Biochemist: The target is a bacterial DUF1579 domain-containing protein.

Target sequence: MADVPQRNDQHYALKVFFGKWSAHGTSFGGTGQTGDDPKGNGQPWVSTHEASWHTGRFFILQDERADIAGHRFDTYSILGVDDDGSYFSRSVENHGFYRDYKVTREGDRWRFNGVTERATVNFENEGKRQVWTWEWKPGNDWLPLCDRVADKVF

Starting minibinder sequence: MKRFDNLEEIKAEARRQVRIVKERGGTEADIRAAMYRIYRDNNMSTLPKFFMQLDALKAFRAR

Here is the predicted structure of the unmutated complex.
Amino acid sequence: MADVPQRNDQHYALKVFFGKWSAHGTSFGGTGQTGDDPKGNGQPWVSTHEASWHTGRFFILQDERADIAGHRFDTYSILGVDDDGSYFSRSVENHGFYRDYKVTREGDRWRFNGVTERATVNFENEGKRQVWTWEWKPGNDWLPLCDRVADKVF
Amino acid sequence: MKRFDNLEEIKAEARRQVRIVKERGGTEADIRAAMYRIYRDNNMSTLPKFFMQLDALKAFRAR
């Protein structure tokens, strides 16, 4: 018989994402990016995201609303613990794209690892600040995609 | 069909496809199809996909 899922310390650790966040930063993944100077033509990123527990508190659901270089990007994400005990994240966004990440945690540092995108977030200021670094892989090399800082609103 | 080694080659192919579609009298739908093949073959991230398509359409519309 399959066991009934039970919440554990892994699920509890996801609470660091909970809340409403206001973020700003720089996107580098526009058409002005070059391999020789991959951060040289950054564009502004301004966003908010709100993360809450889904019913039953096994998963975090996150709604992000971003303005990137004057264009709207809305991303909905699920964070959780997979059947094999690893973390995962899945997101969809308003231009019809979706992504999957394997997620790992070391203390206040979380890493999101996808096929063509990856990120590190460091939680700072007693969990009230997220410091994000995103990269993408156009060909053989990882290039910066965006850097941003999110501060908890409440 | 074609995977490139770096960002510069991807951008060059996008420009080449815009030129080809213009020369044959193609449409914006042909631009989107060409950009989609580049996205697919090179596993591009969301932001670069969006901006590359935007710029390709701008270049297609230009004289």

Structural biologist: All structures and outcomes here are computed predictions, judged at the binding interface, rather than measurements.

Biochemist: Suppose p.Arg3Met is introduced into the binder. What happens to its binding?

Structural biologist: Little change is predicted, so the starting design remains the running best. Arg3, in a binder loop, only grazes the target's Gly139, and methionine finds no lasting contact.

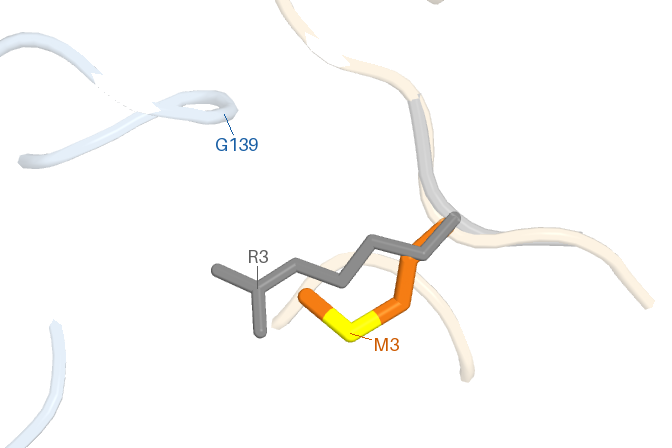
The p.Arg3Met site near target Gly139, with the old side chain gray, the new one orange and target residues blue. Here and below, any dashes link polar atoms that lie close in one sampled model; the text follows the consensus of the predictions, so the two can differ.

Biochemist: Is the candidate with p.Leu7His and p.Phe51Val an improvement over the running best?

Structural biologist: No, it is predicted to be a large step backward. Leu7, in the binder's first helix, rests against target Gln33, Trp136, Pro138 and Leu143, while Phe51, in its third, meets target Gly30, Ala69, His71 and Phe73. The candidate cannot be placed reliably on the target. Lost hydrophobic packing is plausible, but neither mutation can be singled out.

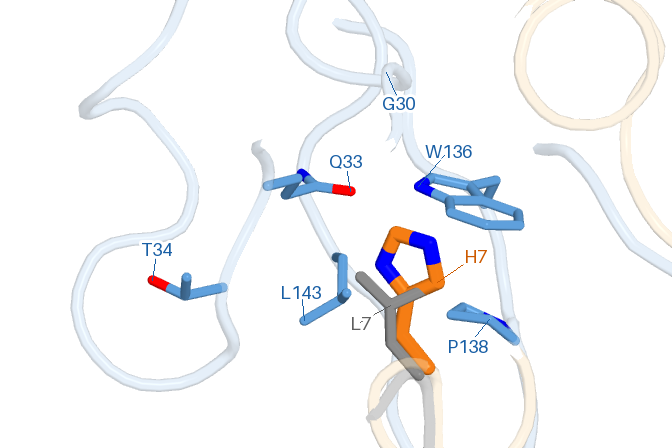
The p.Leu7His site with target Gln33, Trp136, Pro138 and Leu143.

Biochemist: Do p.Leu7Ser and p.Pro48Met make this a weaker binder?

Structural biologist: No, predicted binding is about unchanged, and the pair is not kept. The small Ser7 still touches target Trp136 and Pro138 but no longer reaches Gln33 or Leu143. In the binder's third helix, Met48 keeps proline's contact with target Trp136, trades Leu145 for Thr31 and forms a backbone hydrogen bond with Gly29. Gains and losses may cancel.

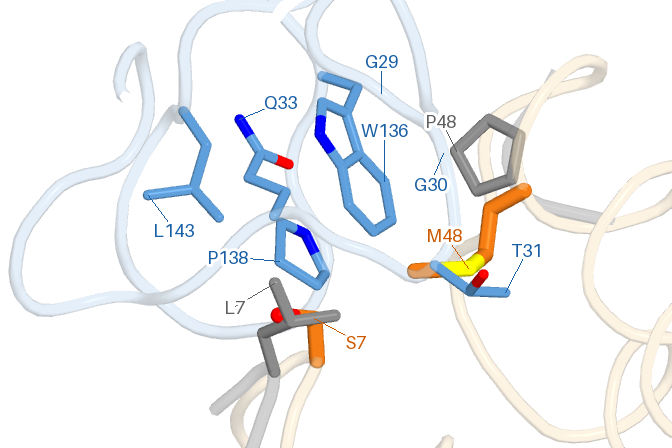
The p.Leu7Ser and p.Pro48Met sites with target Gly29, Thr31, Trp136 and Pro138.

Biochemist: With p.Pro48Met alone, is binding tighter or looser?

Structural biologist: Tighter in the predictions, and this becomes the running best. Proline lies against target Gly29, Trp136 and Leu145, whereas methionine lies against Gly30, Thr31 and Trp136. Its long, flexible side chain may fit this glycine-rich target loop better. The comparison also suggests that serine at binder position 7 was cancelling the benefit.

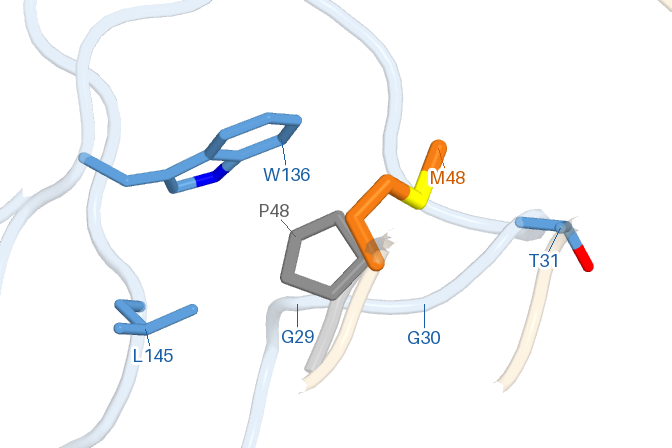
The p.Pro48Met site with target Gly29, Gly30, Thr31, Trp136 and Leu145.

Biochemist: Together, p.Glu8Ile and p.Asn43Glu would impair recognition of the target. True?

Structural biologist: True, predicted recognition is impaired, so both are dropped. Glu8, in the binder's first helix, hydrogen-bonds to the backbone of target Gly35, which isoleucine's side chain cannot do. Binder loop residue 43 touches target Thr116 either way, while the binder's Thr46 loses a hydrogen bond to target Arg99. Either mutation could be responsible.

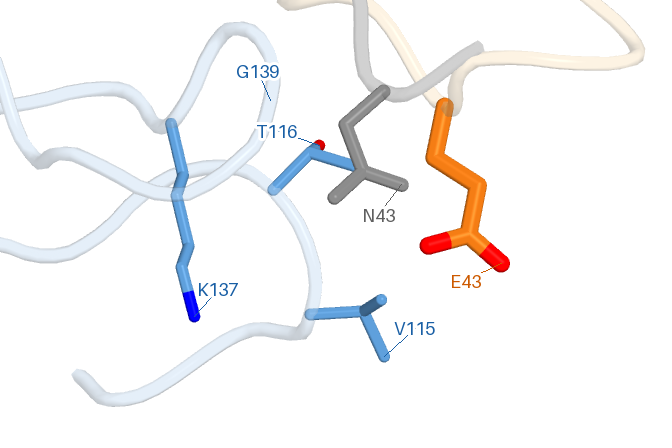
The p.Asn43Glu site with target Val115, Thr116, Lys137 and Gly139.

Biochemist: Does the candidate with p.Asn42Gln and p.Phe60Leu hold the target more tightly?

Structural biologist: It is predicted to, and both mutations join Met48 in the running best. Binder position 42 is in a loop and position 60 in the third helix. Neither has a persistent target contact before or after, so the contacts do not explain the gain.

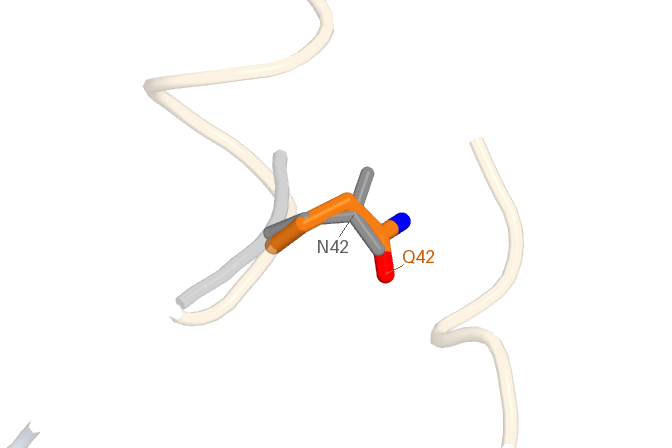
The p.Asn42Gln site, with no target residue close enough to draw.

Biochemist: What happens if p.Ser45Trp is introduced?

Structural biologist: Binding is expected to weaken greatly, so serine stays. This binder loop residue nestles against target Glu117, Trp136 and Leu145. With tryptophan, no dependable bound arrangement emerges, probably because the space is too tight for a bulky double ring.

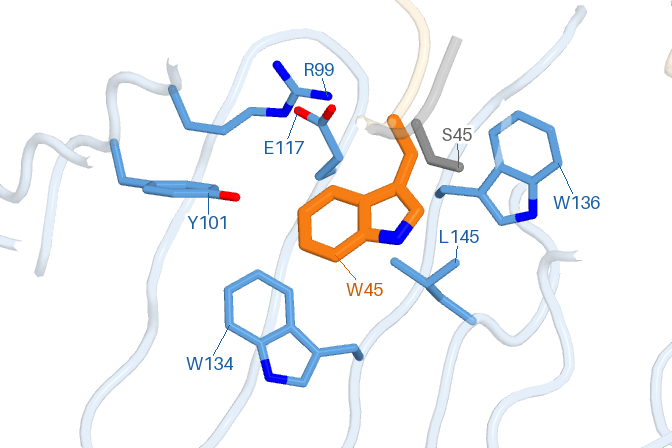
The p.Ser45Trp site with target Arg99, Glu117, Trp136 and Leu145.

Biochemist: Is p.Leu7Ser with p.Met44His an improvement?

Structural biologist: No, the prediction is a major setback, and neither is kept. In the running best, Leu7 fits against the target patch around Trp136, Pro138 and Leu143, and the backbone of binder loop residue Met44 hydrogen-bonds to target Arg99. The candidate's placement is too uncertain to read contacts from. Ser7 already looks costly, and His44 may add to that.

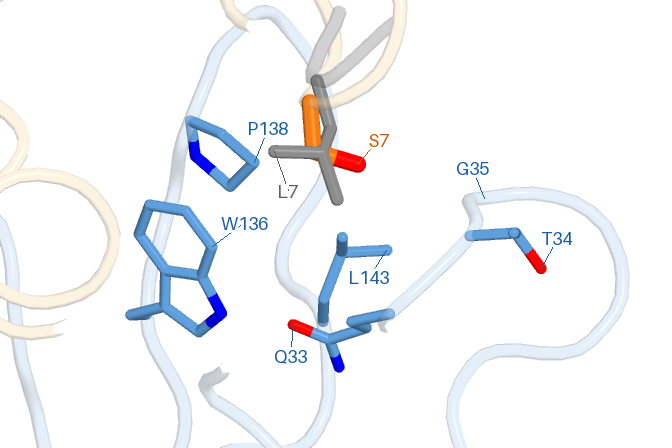
The p.Leu7Ser site, overlaid on the earlier design's pose, with target Gln33, Trp136, Pro138 and Leu143.

Biochemist: Do p.Phe4Tyr and p.Asn43Lys weaken the binder?

Structural biologist: Yes, it is predicted to be much weaker, and the running best stands. Either ring at binder loop position 4 just brushes target Pro138 and Gly139. Lys43 touches target Val115 as well as Thr116, but lacks asparagine's hydrogen bond to the Lys137 backbone. That loss may matter, even though binder Gln42 gains a bond to the backbone of target Pro138, but the mutations' effects are not separated.

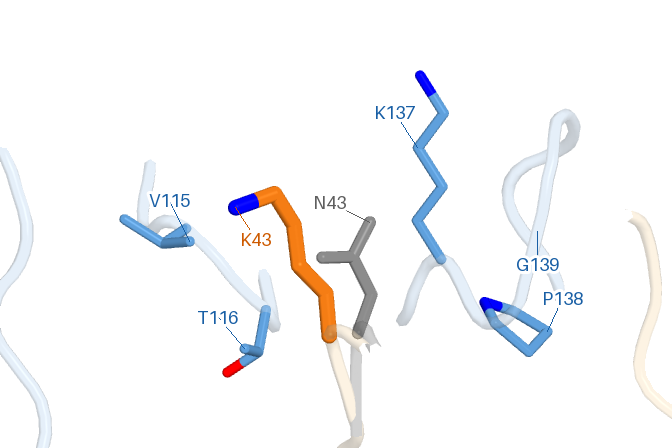
The p.Asn43Lys site with target Val115, Thr116, Lys137 and Pro138.

Biochemist: Does the candidate carrying p.Met44Glu and p.Phe50Asn bind more tightly or more loosely?

Structural biologist: Far more loosely, as modelled, so it is set aside. Before the change, the binder's Met44 backbone bonds to target Arg99, and its third-helix Phe50 sits against target His71, Phe73 and His95. Afterward there is no trustworthy binding position. Removing a ring from that aromatic cluster could be costly, as could the new charge at 44.

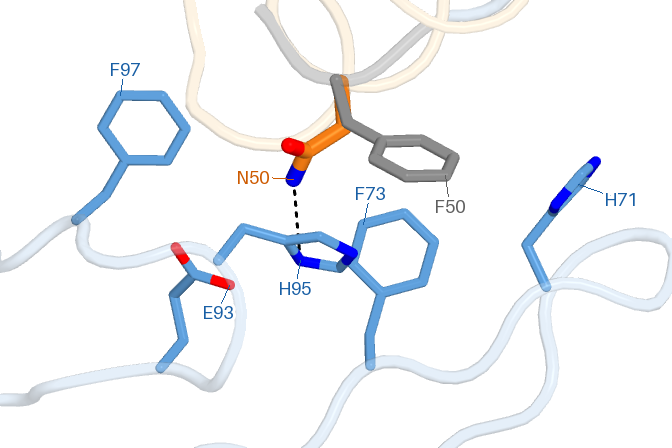
The p.Phe50Asn site with target His71, Phe73, His95 and Phe97.

Biochemist: On its own, p.Met44Trp would impair recognition. True?

Structural biologist: True, predicted recognition suffers badly, so methionine stays. Tryptophan leans on target Trp136, but the backbone hydrogen bond to Arg99 disappears, as does the bond from binder Asn43 to target Lys137. The large ring may shift the binder loop, costing more than its new contact repays.

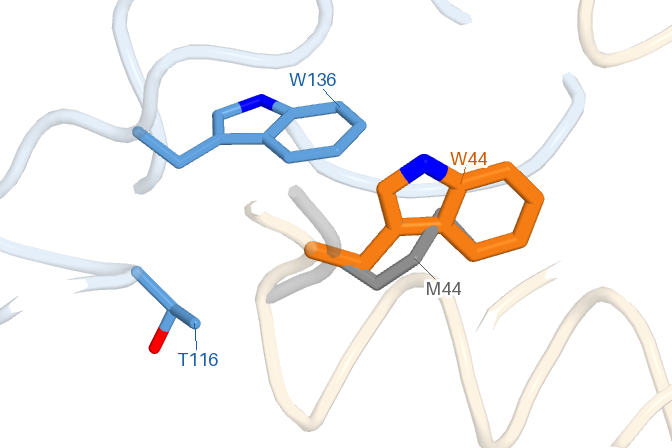
The p.Met44Trp site with target Thr116 and Trp136.

Biochemist: Does p.Phe51Met give a tighter hold?

Structural biologist: Seemingly not; the predicted grip stays similar, and Phe51 is retained. The ring presses against target Gly30, His71 and Phe73, whereas methionine only skims Gly30, Thr31 and His71. Meanwhile, binder Leu47 leaves target Leu145 for Gly29 and Gly30, which may compensate.

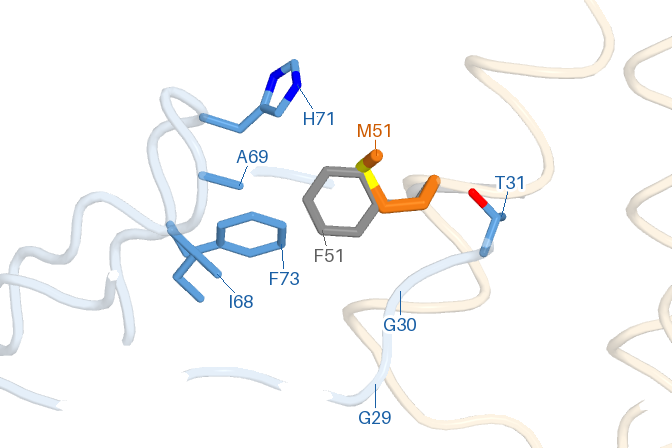
The p.Phe51Met site with target Gly30, Thr31, His71 and Phe73.

Biochemist: Suppose p.Phe51Met comes with the reversion p.Met48Pro. What then?

Structural biologist: Predicted binding falls sharply, and the pair is dropped. Pro48 returns to target Gly29 and Leu145, keeping Trp136 but giving up Gly30 and Thr31. Binder Met51 touches only target Gly30, without phenylalanine's reach to His71 and Phe73. Since p.Phe51Met alone is about neutral, this supports the value of Met48, which may also help the binder tolerate losing the ring.

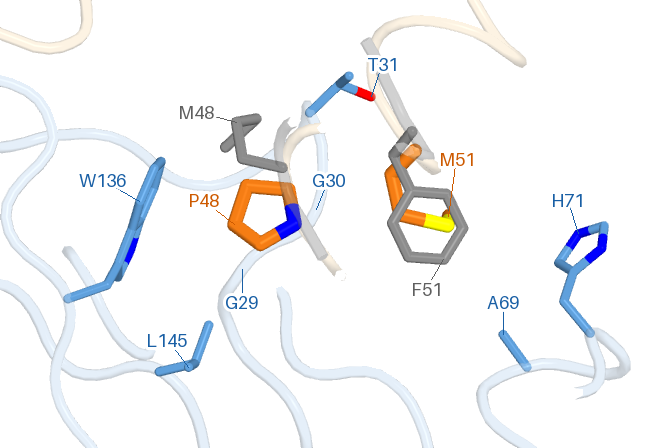
The p.Phe51Met and p.Met48Pro sites with target Gly29, Gly30, Thr31 and Trp136.

Biochemist: Is p.Asn43Tyr with p.Phe51Tyr an improvement over the running best?

Structural biologist: No, it is computed to be far worse, and neither is carried forward. Tyr43 meets target Val115 and Thr116 but, like lysine there, loses the Lys137 backbone bond. Binder Tyr51 keeps target Gly30 and His71 and hydrogen-bonds to the Ile68 backbone, but loses Phe73. Either mutation may do the harm, and a new hydrogen bond does not guarantee a gain.

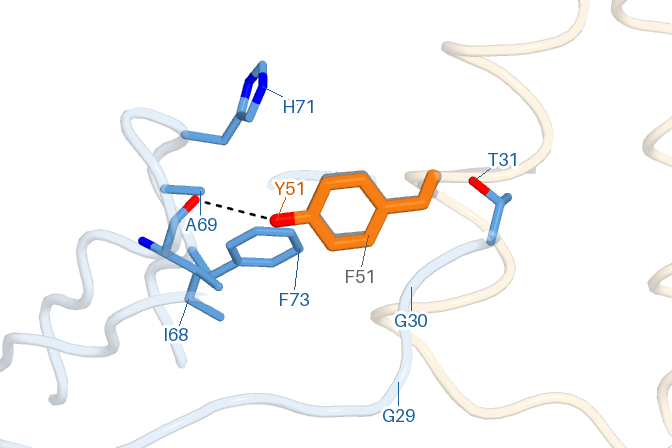
The p.Phe51Tyr site with target Gly30, Ile68, His71 and Phe73.

Biochemist: Do p.Thr46Glu and p.Leu47Phe make binding weaker?

Structural biologist: No, predicted binding is about level, so the running best is unchanged. Both sit in the binder's third helix. Phe47 keeps leucine's contacts with target Ile68, Phe73 and Leu145 and adds Trp45. Binder Glu46 keeps threonine's contacts and reaches target Arg99, but brings negative charge close to Glu93 and Glu117. That repulsion may offset the extra packing.

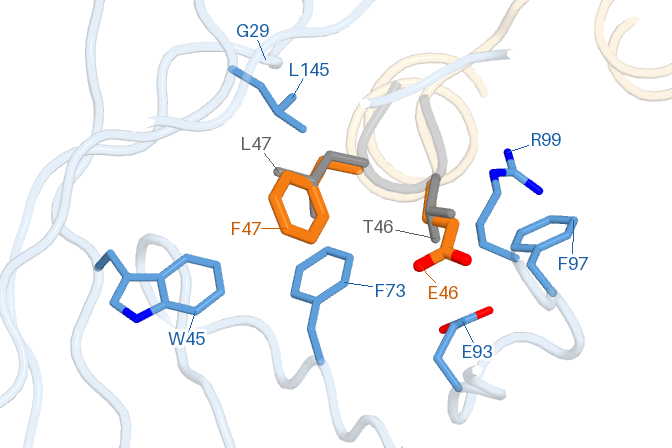
The p.Thr46Glu and p.Leu47Phe sites with target Trp45, Phe73, Glu93 and Arg99.

Biochemist: With p.Leu47Ile and p.Phe50Tyr, is binding tighter or looser?

Structural biologist: Tighter, by prediction, and both enter the running best. Ile47 meets the same hydrophobic target residues as leucine: Ile68, Phe73 and Leu145. Binder Tyr50 preserves the ring contacts with target His71, Phe73 and His95 and adds a hydrogen bond to His71, while binder Thr46 gains contact with target Arg99. Adding a polar bond without sacrificing packing is a plausible explanation, although neither mutation is assessed alone.

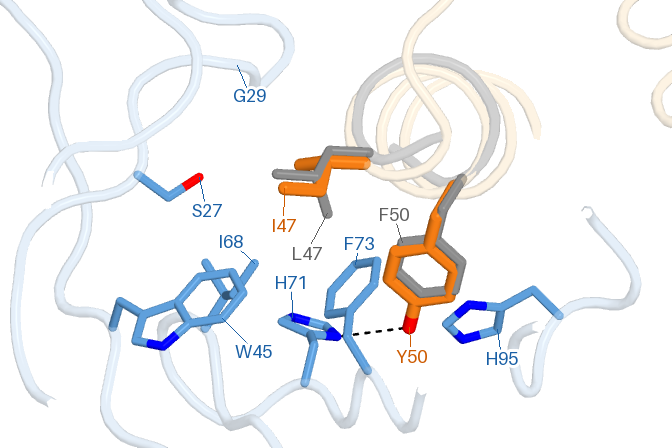
The p.Leu47Ile and p.Phe50Tyr sites with target Ile68, His71, Phe73 and His95.

Biochemist: What would p.Tyr39Arg and p.Ser45Tyr do to binding?

Structural biologist: They are predicted to weaken it severely and are not kept. Tyr39, in the binder's second helix, rests on target Phe97, and binder Ser45 sits against target Glu117, Trp136 and Leu145. The candidate finds no convincing seat on the target. Crowding at 45 would fit the tryptophan result, though losing Tyr39 may contribute.

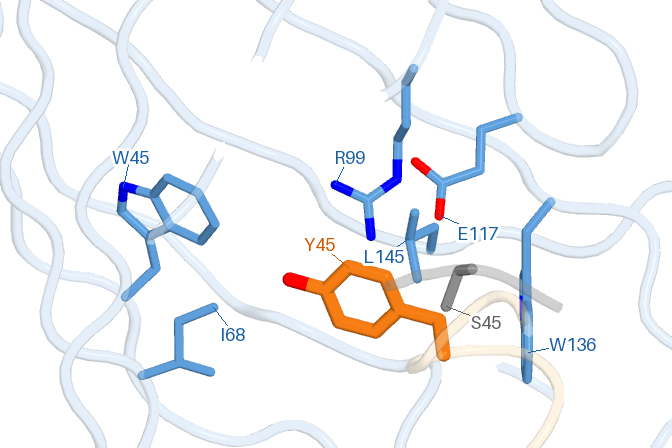
The p.Ser45Tyr site with target Arg99, Glu117, Trp136 and Leu145.

Biochemist: The mutation p.Tyr36Arg would impair recognition. True?

Structural biologist: Not true; predicted recognition stays steady, and the running best keeps Tyr36. Neither side chain at this second-helix position engages the target consistently. Binder Thr46 loses its contact with target Glu93, apparently at little cost.

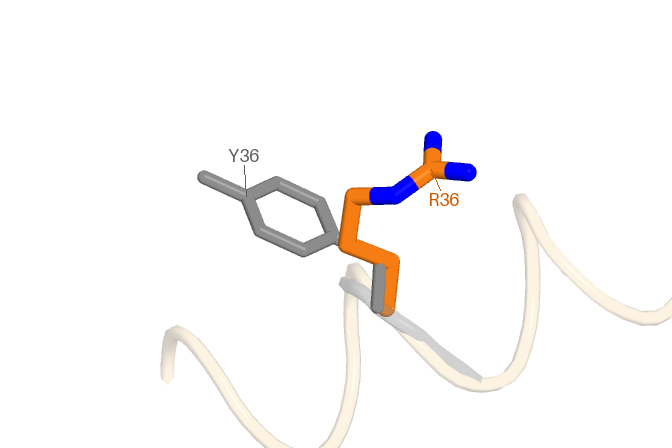
The p.Tyr36Arg site, with no target residue near enough to show.

Biochemist: Does the p.Phe51His candidate hold on more tightly?

Structural biologist: Seemingly not; its modelled grip loosens, so phenylalanine stays. Histidine keeps the contacts with target Gly30 and His71 but loses Ile68 and Phe73. A smaller, more polar ring probably suits that hydrophobic surface less well, which fits with nonpolar methionine being tolerated.

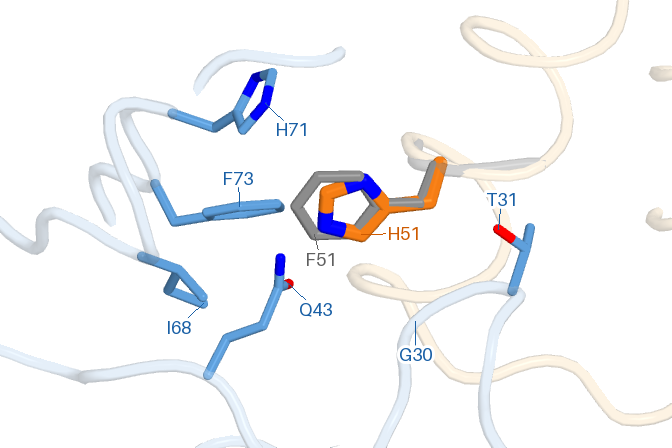
The p.Phe51His site with target Gly30, Ile68, His71 and Phe73.

Biochemist: Which design is best overall?

Structural biologist: The one carrying p.Asn42Gln, p.Leu47Ile, p.Pro48Met, p.Phe50Tyr and p.Phe60Leu. It is predicted to bind far better than the starting design, and its interface is modelled with confidence.

Final sequence: MKRFDNLEEIKAEARRQVRIVKERGGTEADIRAAMYRIYRDQNMSTIMKYFMQLDALKALRAR

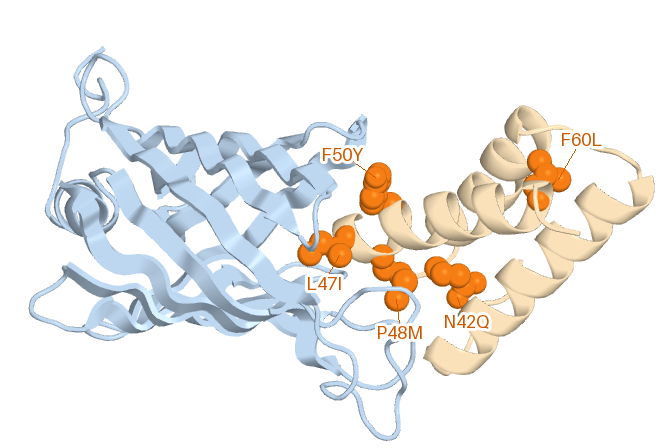
The whole final complex, with the target pale blue, the binder pale orange and side chains that differ from the start as orange spheres.

Biochemist: What does this target want from a binder?

Structural biologist: The predictions favor a largely hydrophobic face on the binder's third helix. That means a nonpolar residue at 47 against target Ile68, Phe73 and Leu145, and methionine rather than proline at 48 against target Gly30, Thr31 and Trp136. They favor an aromatic ring at 50, with the best result from Tyr50 bonding to target His71, alongside binder Ile47. At 51, phenylalanine serves well, methionine is tolerated while Met48 is present, and histidine costs.

In the binder's first helix, they favor Leu7 against target Trp136, Pro138 and Leu143, with the binder's polar Glu8 and Lys11 bonding to the backbone of the target loop from Thr31 to Gly35. In the binder loop before the third helix, they favor keeping Asn43, Met44 and a small Ser45, although Asn43 is only ever changed alongside another residue. Gln42 and Leu60 are favored as a pair, for reasons the contacts do not reveal.

The predictions argue against bulky rings at binder positions 44 and 45 and, less directly, against replacing Leu7 or the ring at 50 with a small polar residue. They also suggest caution with negative charge at 46, beside the target's Glu93 and Glu117.